Engineer: The target is coenzyme PQQ synthesis protein D (PqqD) from Thermoactinomycetaceae: MKLALPDHVQISEVDGKYVLLDCRGNFFYTVSQSGAEFIEQVRQHGDMRRAIEKISMDHLVLFERVQDEMTSFADHLIQKGLLIKT

The starting design is an 84-residue minibinder: SVIIEKSFLALLKSKRMFKKLLEIIYNASEILMKKGEDKEEVERRANEIADKLLKEYREKYGDDEEVEEAVRRFKERFKELAEQ

Here is the predicted structure of the unmutated complex.
Amino acid sequence: MKLALPDHVQISEVDGKYVLLDCRGNFFYTVSQSGAEFIEQVRQHGDMRRAIEKISMDHLVLFERVQDEMTSFADHLIQKGLLIKT
Amino acid sequence: SVIIEKSFLALLKSKRMFKKLLEIIYNASEILMKKGEDKEEVERRANEIADKLLKEYREKYGDDEEVEEAVRRFKERFKELAEQ
């Protein structure tokens, strides 16, 4: 699955916290560290499987466990307009 | 890792956090302008977000001159950025 982060959505780190800003919806969202890592991978290459593989390797967590969590996370972001299927 | 949706109220815990949120808005808007978005429209939206934050701060903590000045400086710097 290919994903993209809309241009009006930016991620920033503030005081060790990760914050998504929706510049058109005027909302801030907090994001976990692993969520931020997933978003950064999607921003770089858009490949959901590659993002899951990297997170699985970096944290020594089974691919299927990471896949379940990140699929749910991506679905939430798509529902909010913060992520796009391409 | 579940995204936790927060309103402005949940993030506005102090003057320091208010100023940091303004910095995030500025940096995000600068990126949009560099990517070719209409500078006047980006400025308008950024000012709307800043005004929203200020309104929520006032409702929660009352008037504060330091926060008001931070918004005035934000708008001044943004005008400069939009002019290039």
């Amino acid at each position: 699955m290919k994903l993209a982060l809309p241009d009006h959505v930016q991620i920033s780190e503030v005081d060790g916290k990760y914050v998504l800003l929706d510049c058109r919806g005027n909302f801030f969202y907090t994001v976990s560290q692993s969520g931020a890592e997933f978003i950064e991978q999607v921003r770089q290459h858009g490949d959901m499987r590659r993002a899951i593989e990297k997170i699985s390797m970096d944290h020594l967590v089974l691919f299927e466990r990471v896949q379940d969590e990140m699929t749910s996370f991506a679905d939430h972001l798509i529902q909010k307009g913060l992520l796009i299927k391409t | 890792s579940v995204i936790i949706e927060k309103s402005f109220l949940a993030l506005l815990k102090s003057k320091r956090m208010f100023k940091k949120l303004l910095e995030i808005i500025y940096n995000a808007s600068e990126i949009l302008m560099k990517k070719g978005e209409d500078k006047e429209e980006v400025e308008r939206r950024a000012n709307e977000i800043a005004d929203k934050l200020l309104k929520e701060y006032r409702e929660k903590y009352g008037d504060d001159e330091e926060v008001e000045e931070a918004v005035r400086r934000f708008k001044e710097r943004f005008k400069e950025l939009a002019e290039q």

What does the site look like?

Analyst: The target's strands present hydrophobic side chains, including V14, V19, L21, F27 and F28. Its loops add C23 and the charged D7, D15 and R24, and its helices contribute E69, F73 and K80. Every structure and outcome here is predicted, with no binding measurements involved. The starting design has no reliably modelled position on the target.

Engineer: Does E5→M + L11→S + L21→W make it bind more tightly or more loosely?

Analyst: More loosely, by prediction, so the start remains the working design. Neither version is placed with confidence, which leaves no contacts to explain the loss or single out a mutation.

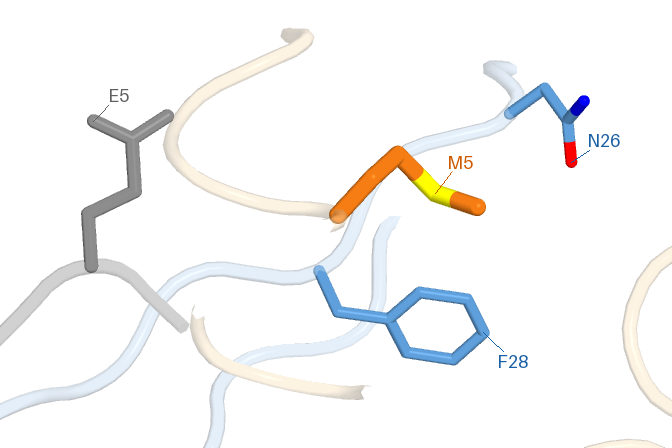
E5→M near target N26 and F28, with the old binder laid onto the new pose, the old side chain gray, the new one orange and target residues blue. Dashes in these pictures mark polar contacts in a single prediction; the description keeps to bonds found in a majority of the models.

Engineer: Is I3→A + E5→L + A28→V an upgrade or a downgrade for binding?

Analyst: A predicted downgrade, and it is dropped. It trims one loop side chain, removes the charge from another and adds bulk in the first helix, but the binder's placement stays uncertain, as does the cause.

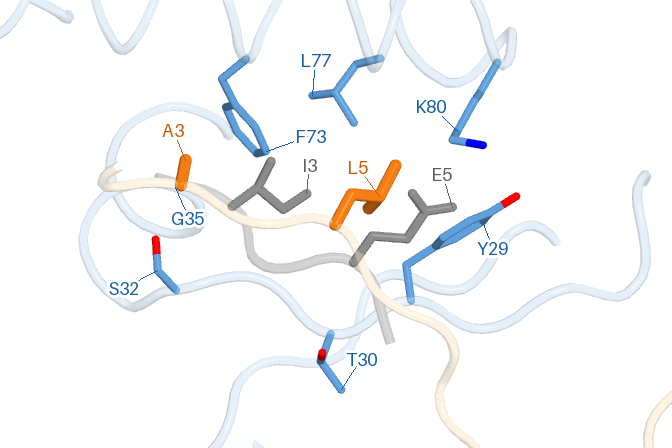
I3→A and E5→L near target Y29, T30, F73 and K80, with the old binder laid onto the new pose.

Engineer: Classify R16→K + E37→L + R45→V for affinity: enhancing, neutral or detrimental?

Analyst: Neutral, as computed. Exchanging one basic residue for another and making two charged positions hydrophobic still yields no dependable pose. The working design stays.

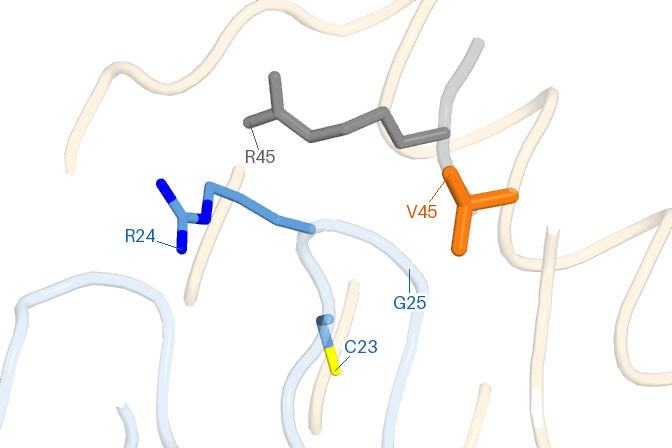
R45→V beside target C23, R24 and G25.

Engineer: Does L11→N + K35→H + K52→V tighten or loosen binding?

Analyst: It is predicted to loosen it, and is not kept. Both mutants that put a small polar residue at binder position 11 do worse, but with other mutations present and no trustworthy contacts, that is only a hint.

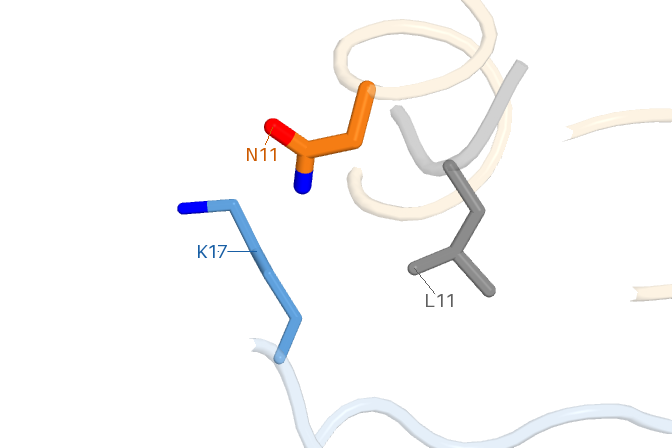
L11→N near target K17, with the old binder laid onto the new pose.

Engineer: Is I49→M an upgrade or a downgrade?

Analyst: A predicted upgrade, and it becomes the working design. The binder now has a credible pose, with M49 in its second helix resting against target C23. Methionine is longer and more flexible than isoleucine, which may let it reach the target's surface more easily.

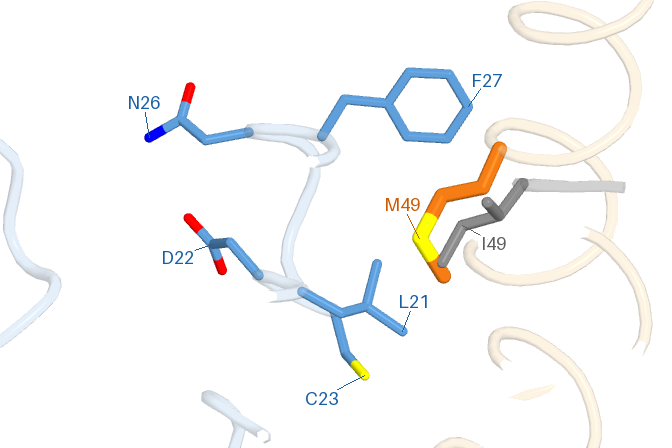
I49→M with target L21, C23, N26 and F27.

Engineer: How would you classify K13→E on that design?

Analyst: Neutral for predicted affinity, so the lysine stays. Binder K13 lies near the like charge of target K17, and glutamate turns that pairing into a salt bridge. The gain may be negligible because water screens charges on a loop.

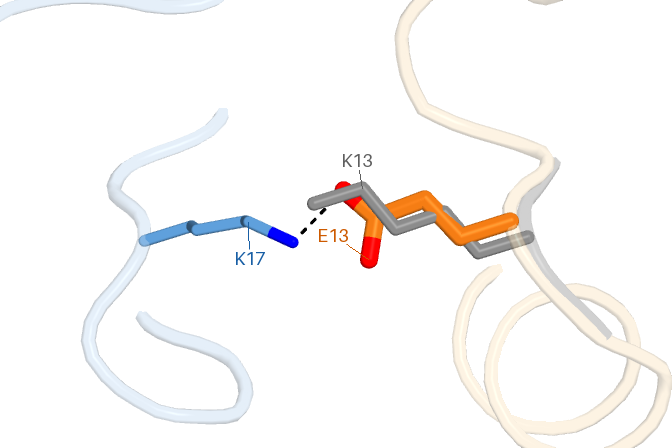
K13→E next to target K17.

Engineer: Does the S1→Q mutant bind more tightly or more loosely?

Analyst: Neither; it is expected to bind about as well, and is set aside. At the binder's N-terminus, a backbone hydrogen bond to target E69 gives way to one to target S32, apparently an even trade.

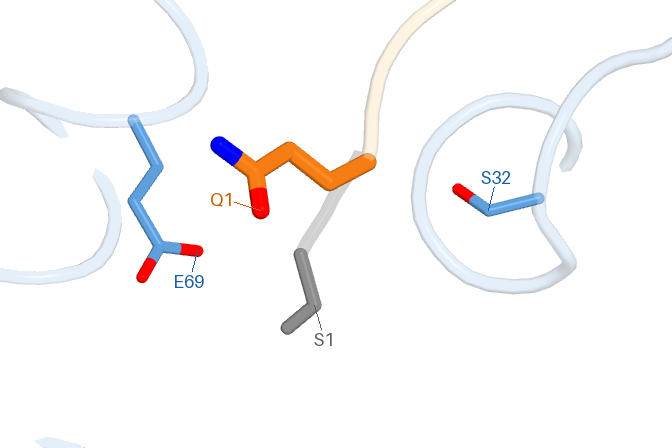
S1→Q with target S32 and E69.

Engineer: Is A10→L a step up or down?

Analyst: A sideways move in the prediction. This binder loop position makes no lasting contact with either residue, so the larger side chain seems to have nothing to grip. Alanine stays.

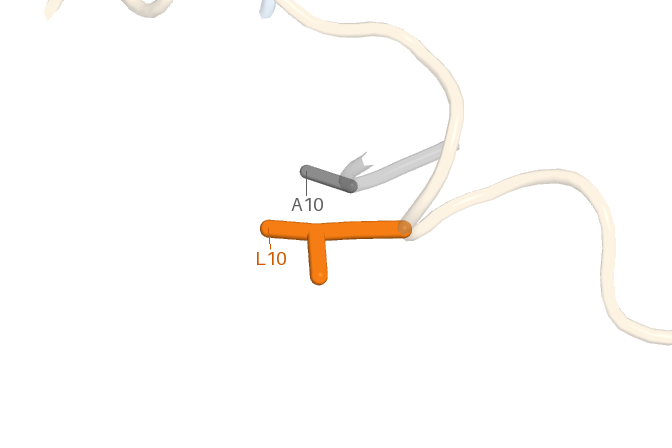
A10→L, with no target residue close enough to draw.

Engineer: Is I24→L enhancing, neutral or detrimental?

Analyst: Neutral, as modelled, and it is not adopted. In the binder's first helix, I24 lies against target S12, L21 and F28. Leucine keeps those and adds target V19, but rearranging the same hydrophobic volume appears to make little difference.

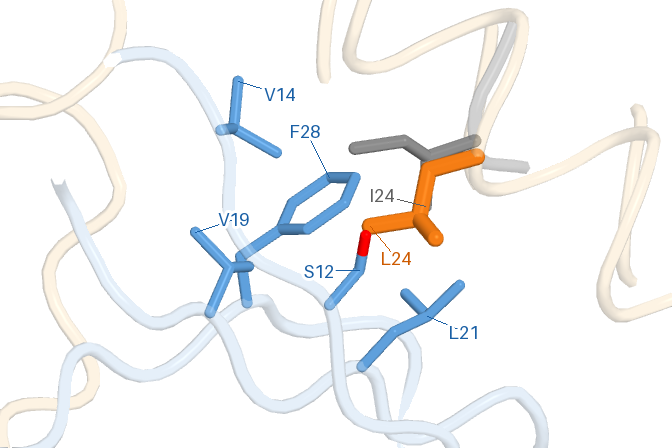
I24→L among target S12, V19, L21 and F28.

Engineer: Does F8→Y + I24→F + K52→Q bind more tightly or more loosely than the working design?

Analyst: More tightly, by prediction, and all three carry forward. Binder F24 keeps the isoleucine's contacts and adds target Q10, I11 and V19. In the loop, binder Y8 meets target F28 as well as F27, while position 52 gives up a faint touch on target F27. A broad ring covering more of the strands is a plausible cause, though no mutation is isolated here.

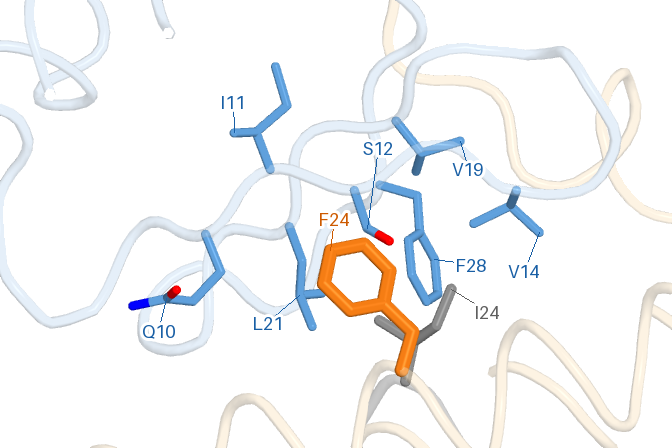
I24→F among target Q10, I11, S12, V19, L21 and F28.

Engineer: Upgrade or downgrade for Y8→S + K35→Q + L53→A?

Analyst: A large predicted downgrade, and it is rejected. The binder can no longer be placed reliably. Beforehand, its Y8 lies against target F27 and F28, its K35 forms a salt bridge with target D7, and its L53 grazes target F28. Removing ring, charge and bulk together probably takes away too much support, but their shares are unknown.

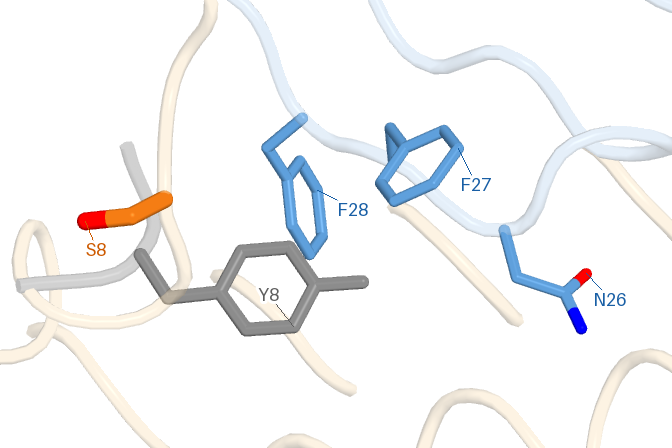
Y8→S near target N26, F27 and F28, with the mutant laid onto the earlier design's pose.

Engineer: Classify the effect of F24→Y on affinity.

Analyst: Strongly detrimental in the prediction, so phenylalanine stays. Tyrosine retains most of the ring's contacts, trades target I11 for V14, and hydrogen-bonds to the target backbone at Q10, S12 and V19. Those contacts alone do not explain the drop. Burying the hydroxyl may cost more in lost water interactions or crowding than the bonds repay, which would fit the three nonpolar residues being tolerated here.

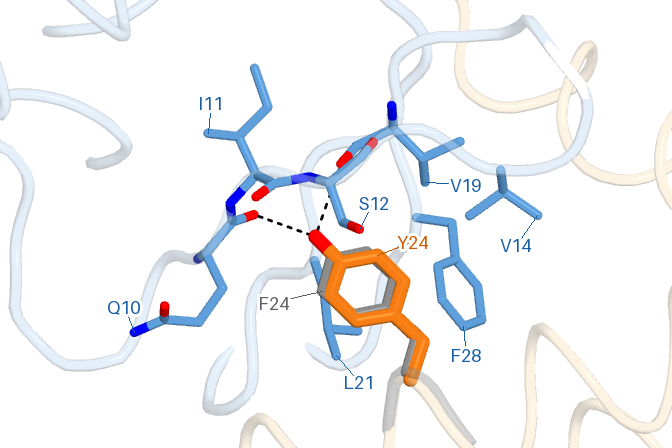
F24→Y among target Q10, S12, V14, V19, L21 and F28.

Engineer: Is binding tighter or looser with I25→R?

Analyst: Far tighter, as computed, and this is the new working design. From the first helix, binder I25 contacts target F28. Arginine instead runs along target L21 and C23, hydrogen-bonding to the C23 backbone and to N26. Its long stem and polar tip seem to suit a spot where hydrophobic surface meets polar groups. Nearby, binder M49 shifts from target C23 to L21 and F28, and binder R45 gains a backbone hydrogen bond to target N26.

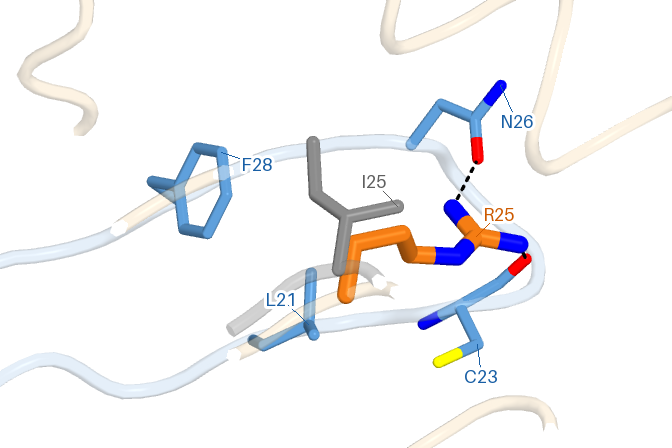
I25→R with target L21, C23, N26 and F28.

Engineer: Is M17→L + L32→Q + R45→A an upgrade or a downgrade?

Analyst: A modelled downgrade, and it is discarded. Binder position 17 now only brushes target V14 and D15. Position 32 keeps target C23 but loses D7 and H8, and position 45 loses its packing and hydrogen bond with target R24. Binder K35 also stops resting against target D7. The loss plausibly reflects thinner contact along both helices.

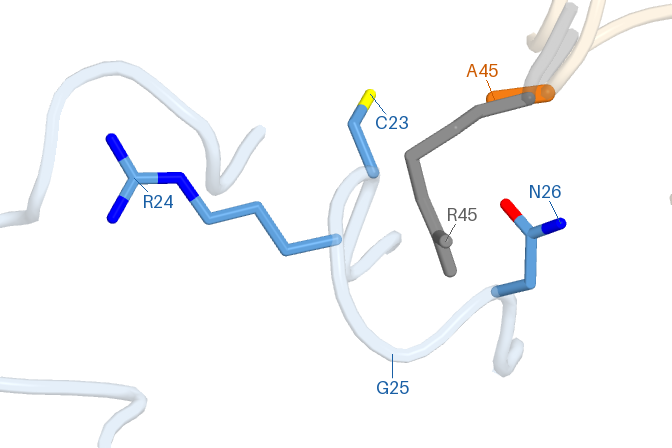
R45→A beside target C23, R24, G25 and N26.

Engineer: On the present working design, is A10→L enhancing, neutral or detrimental?

Analyst: Again neutral by prediction, and again not kept. Leucine still finds no stable partner. Binder Y8 loses contact with target F27, at no evident cost.

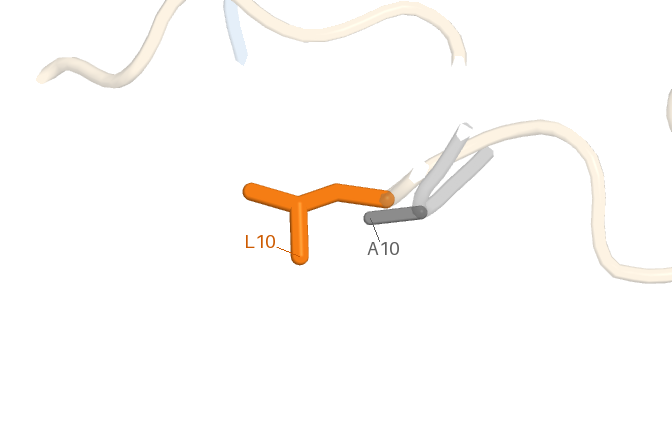
A10→L, with no target residue within drawing range.

Engineer: Does Q52→K bind more tightly or more loosely?

Analyst: Neither; expected binding is about the same, so glutamine stays. Restoring lysine in the second helix removes a glancing contact with target N26, while binder K20 gains one with target D15. Position 52 appears peripheral.

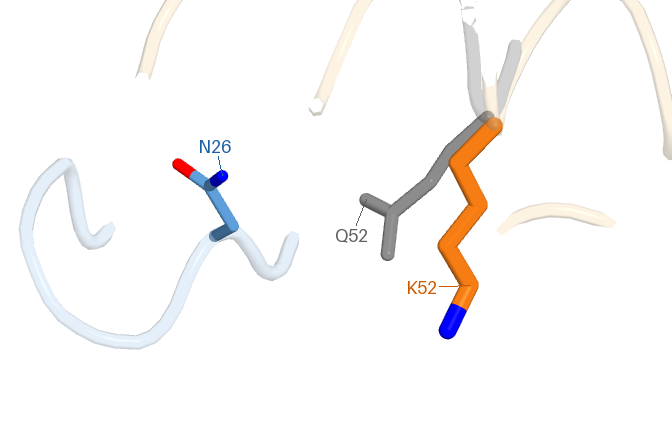
Q52→K near target N26.

Engineer: Is the binder's L21→I a step up or down?

Analyst: A step down in predicted binding, so leucine remains. Both side chains meet target F28, and the contacts do not account for the difference. Isoleucine branches closer to the backbone, which may fit the first helix or its packing less well.

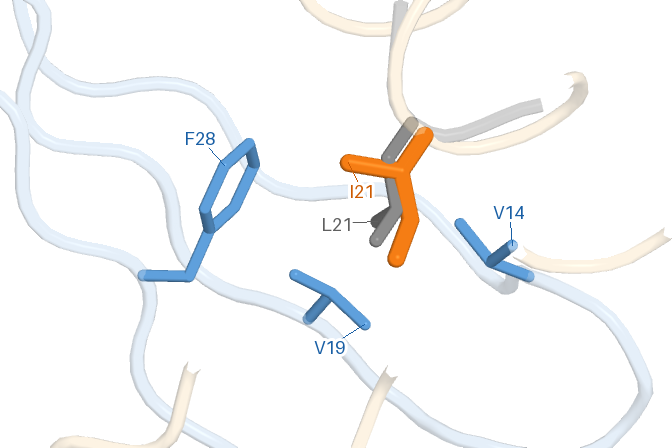
Binder L21→I with target V14, V19 and F28.

Engineer: How would you classify L11→W + Q52→L + L53→M?

Analyst: Enhancing, as predicted, and all three are kept. In the loop, binder W11 retains target V19, F28 and T30 and also reaches K17. Binder M53 meets target F28 as leucine does, and L52 loses the light touch on target N26.

Elsewhere, binder S1 gains contact with target M70 and F73, and binder V2 pairs its backbone with that of target S32. Binder Y8 loses target F27 and a hydrogen bond to the N26 backbone. The larger ring at position 11 may help, but the credit belongs to the combination.

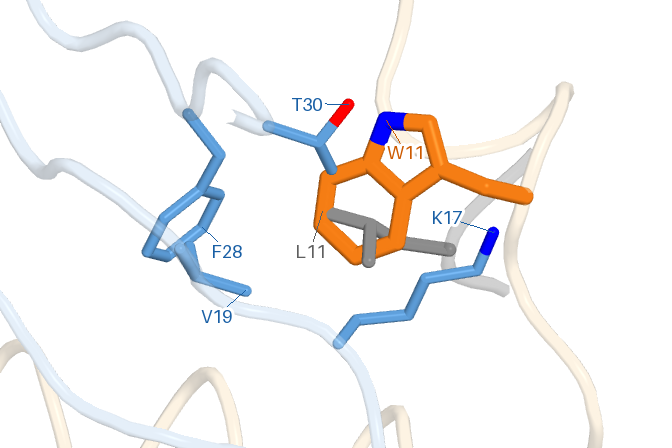
L11→W with target K17, V19, F28 and T30.

Engineer: Which design comes out best overall?

Analyst: That one, which is predicted to bind far better than the start and has a confidently modelled interface. It carries F8→Y + L11→W + I24→F + I25→R + I49→M + K52→L + L53→M.

Its sequence is: SVIIEKSYLAWLKSKRMFKKLLEFRYNASEILMKKGEDKEEVERRANEMADLMLKEYREKYGDDEEVEEAVRRFKERFKELAEQ

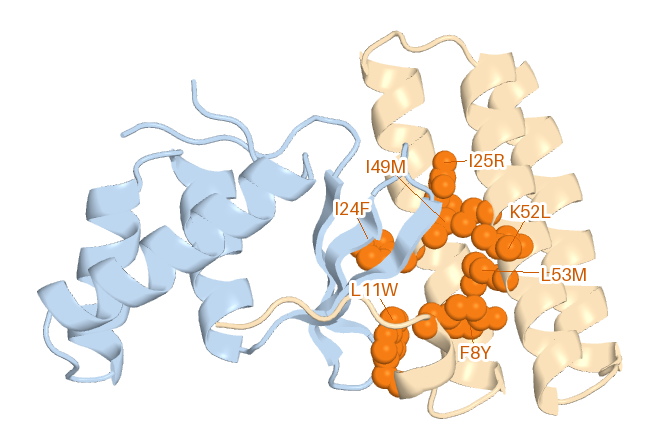
The whole final complex, with the target pale blue, the binder pale orange and side chains that differ from the start as orange spheres.

Engineer: What does this target want from a binder?

Analyst: The predictions favor hydrophobic cover over target V19, L21 and F28, supplied by binder W11, L21, F24, M49 and M53. Beside that patch, they favor a long side chain with a hydrogen-bonding tip, binder R25, reaching target C23 and N26. Arginine at 25 and flexible methionine at 49 are the gains shown by single mutations, whereas the rings at 11 and 24 arrive in combinations.

Around this core, the model pairs the backbone of binder V2 and I4 with target S32 and T30. Binder E5, K20, K35 and E37 form salt bridges with target K80, D15, D7 and R24, respectively, though none is tested alone.

Engineer: And what should a design avoid?

Analyst: The predictions disfavor tyrosine at binder position 24, despite its added hydrogen bonds, and isoleucine at 21. They also argue against stripping contacts from 8, 35 and 53 together, or from 17, 32 and 45 together. The single mutations at 1, 10, 13 and 52 change little. They favor keeping the center nonpolar and closely fitted, with hydrogen-bonding groups along its edge.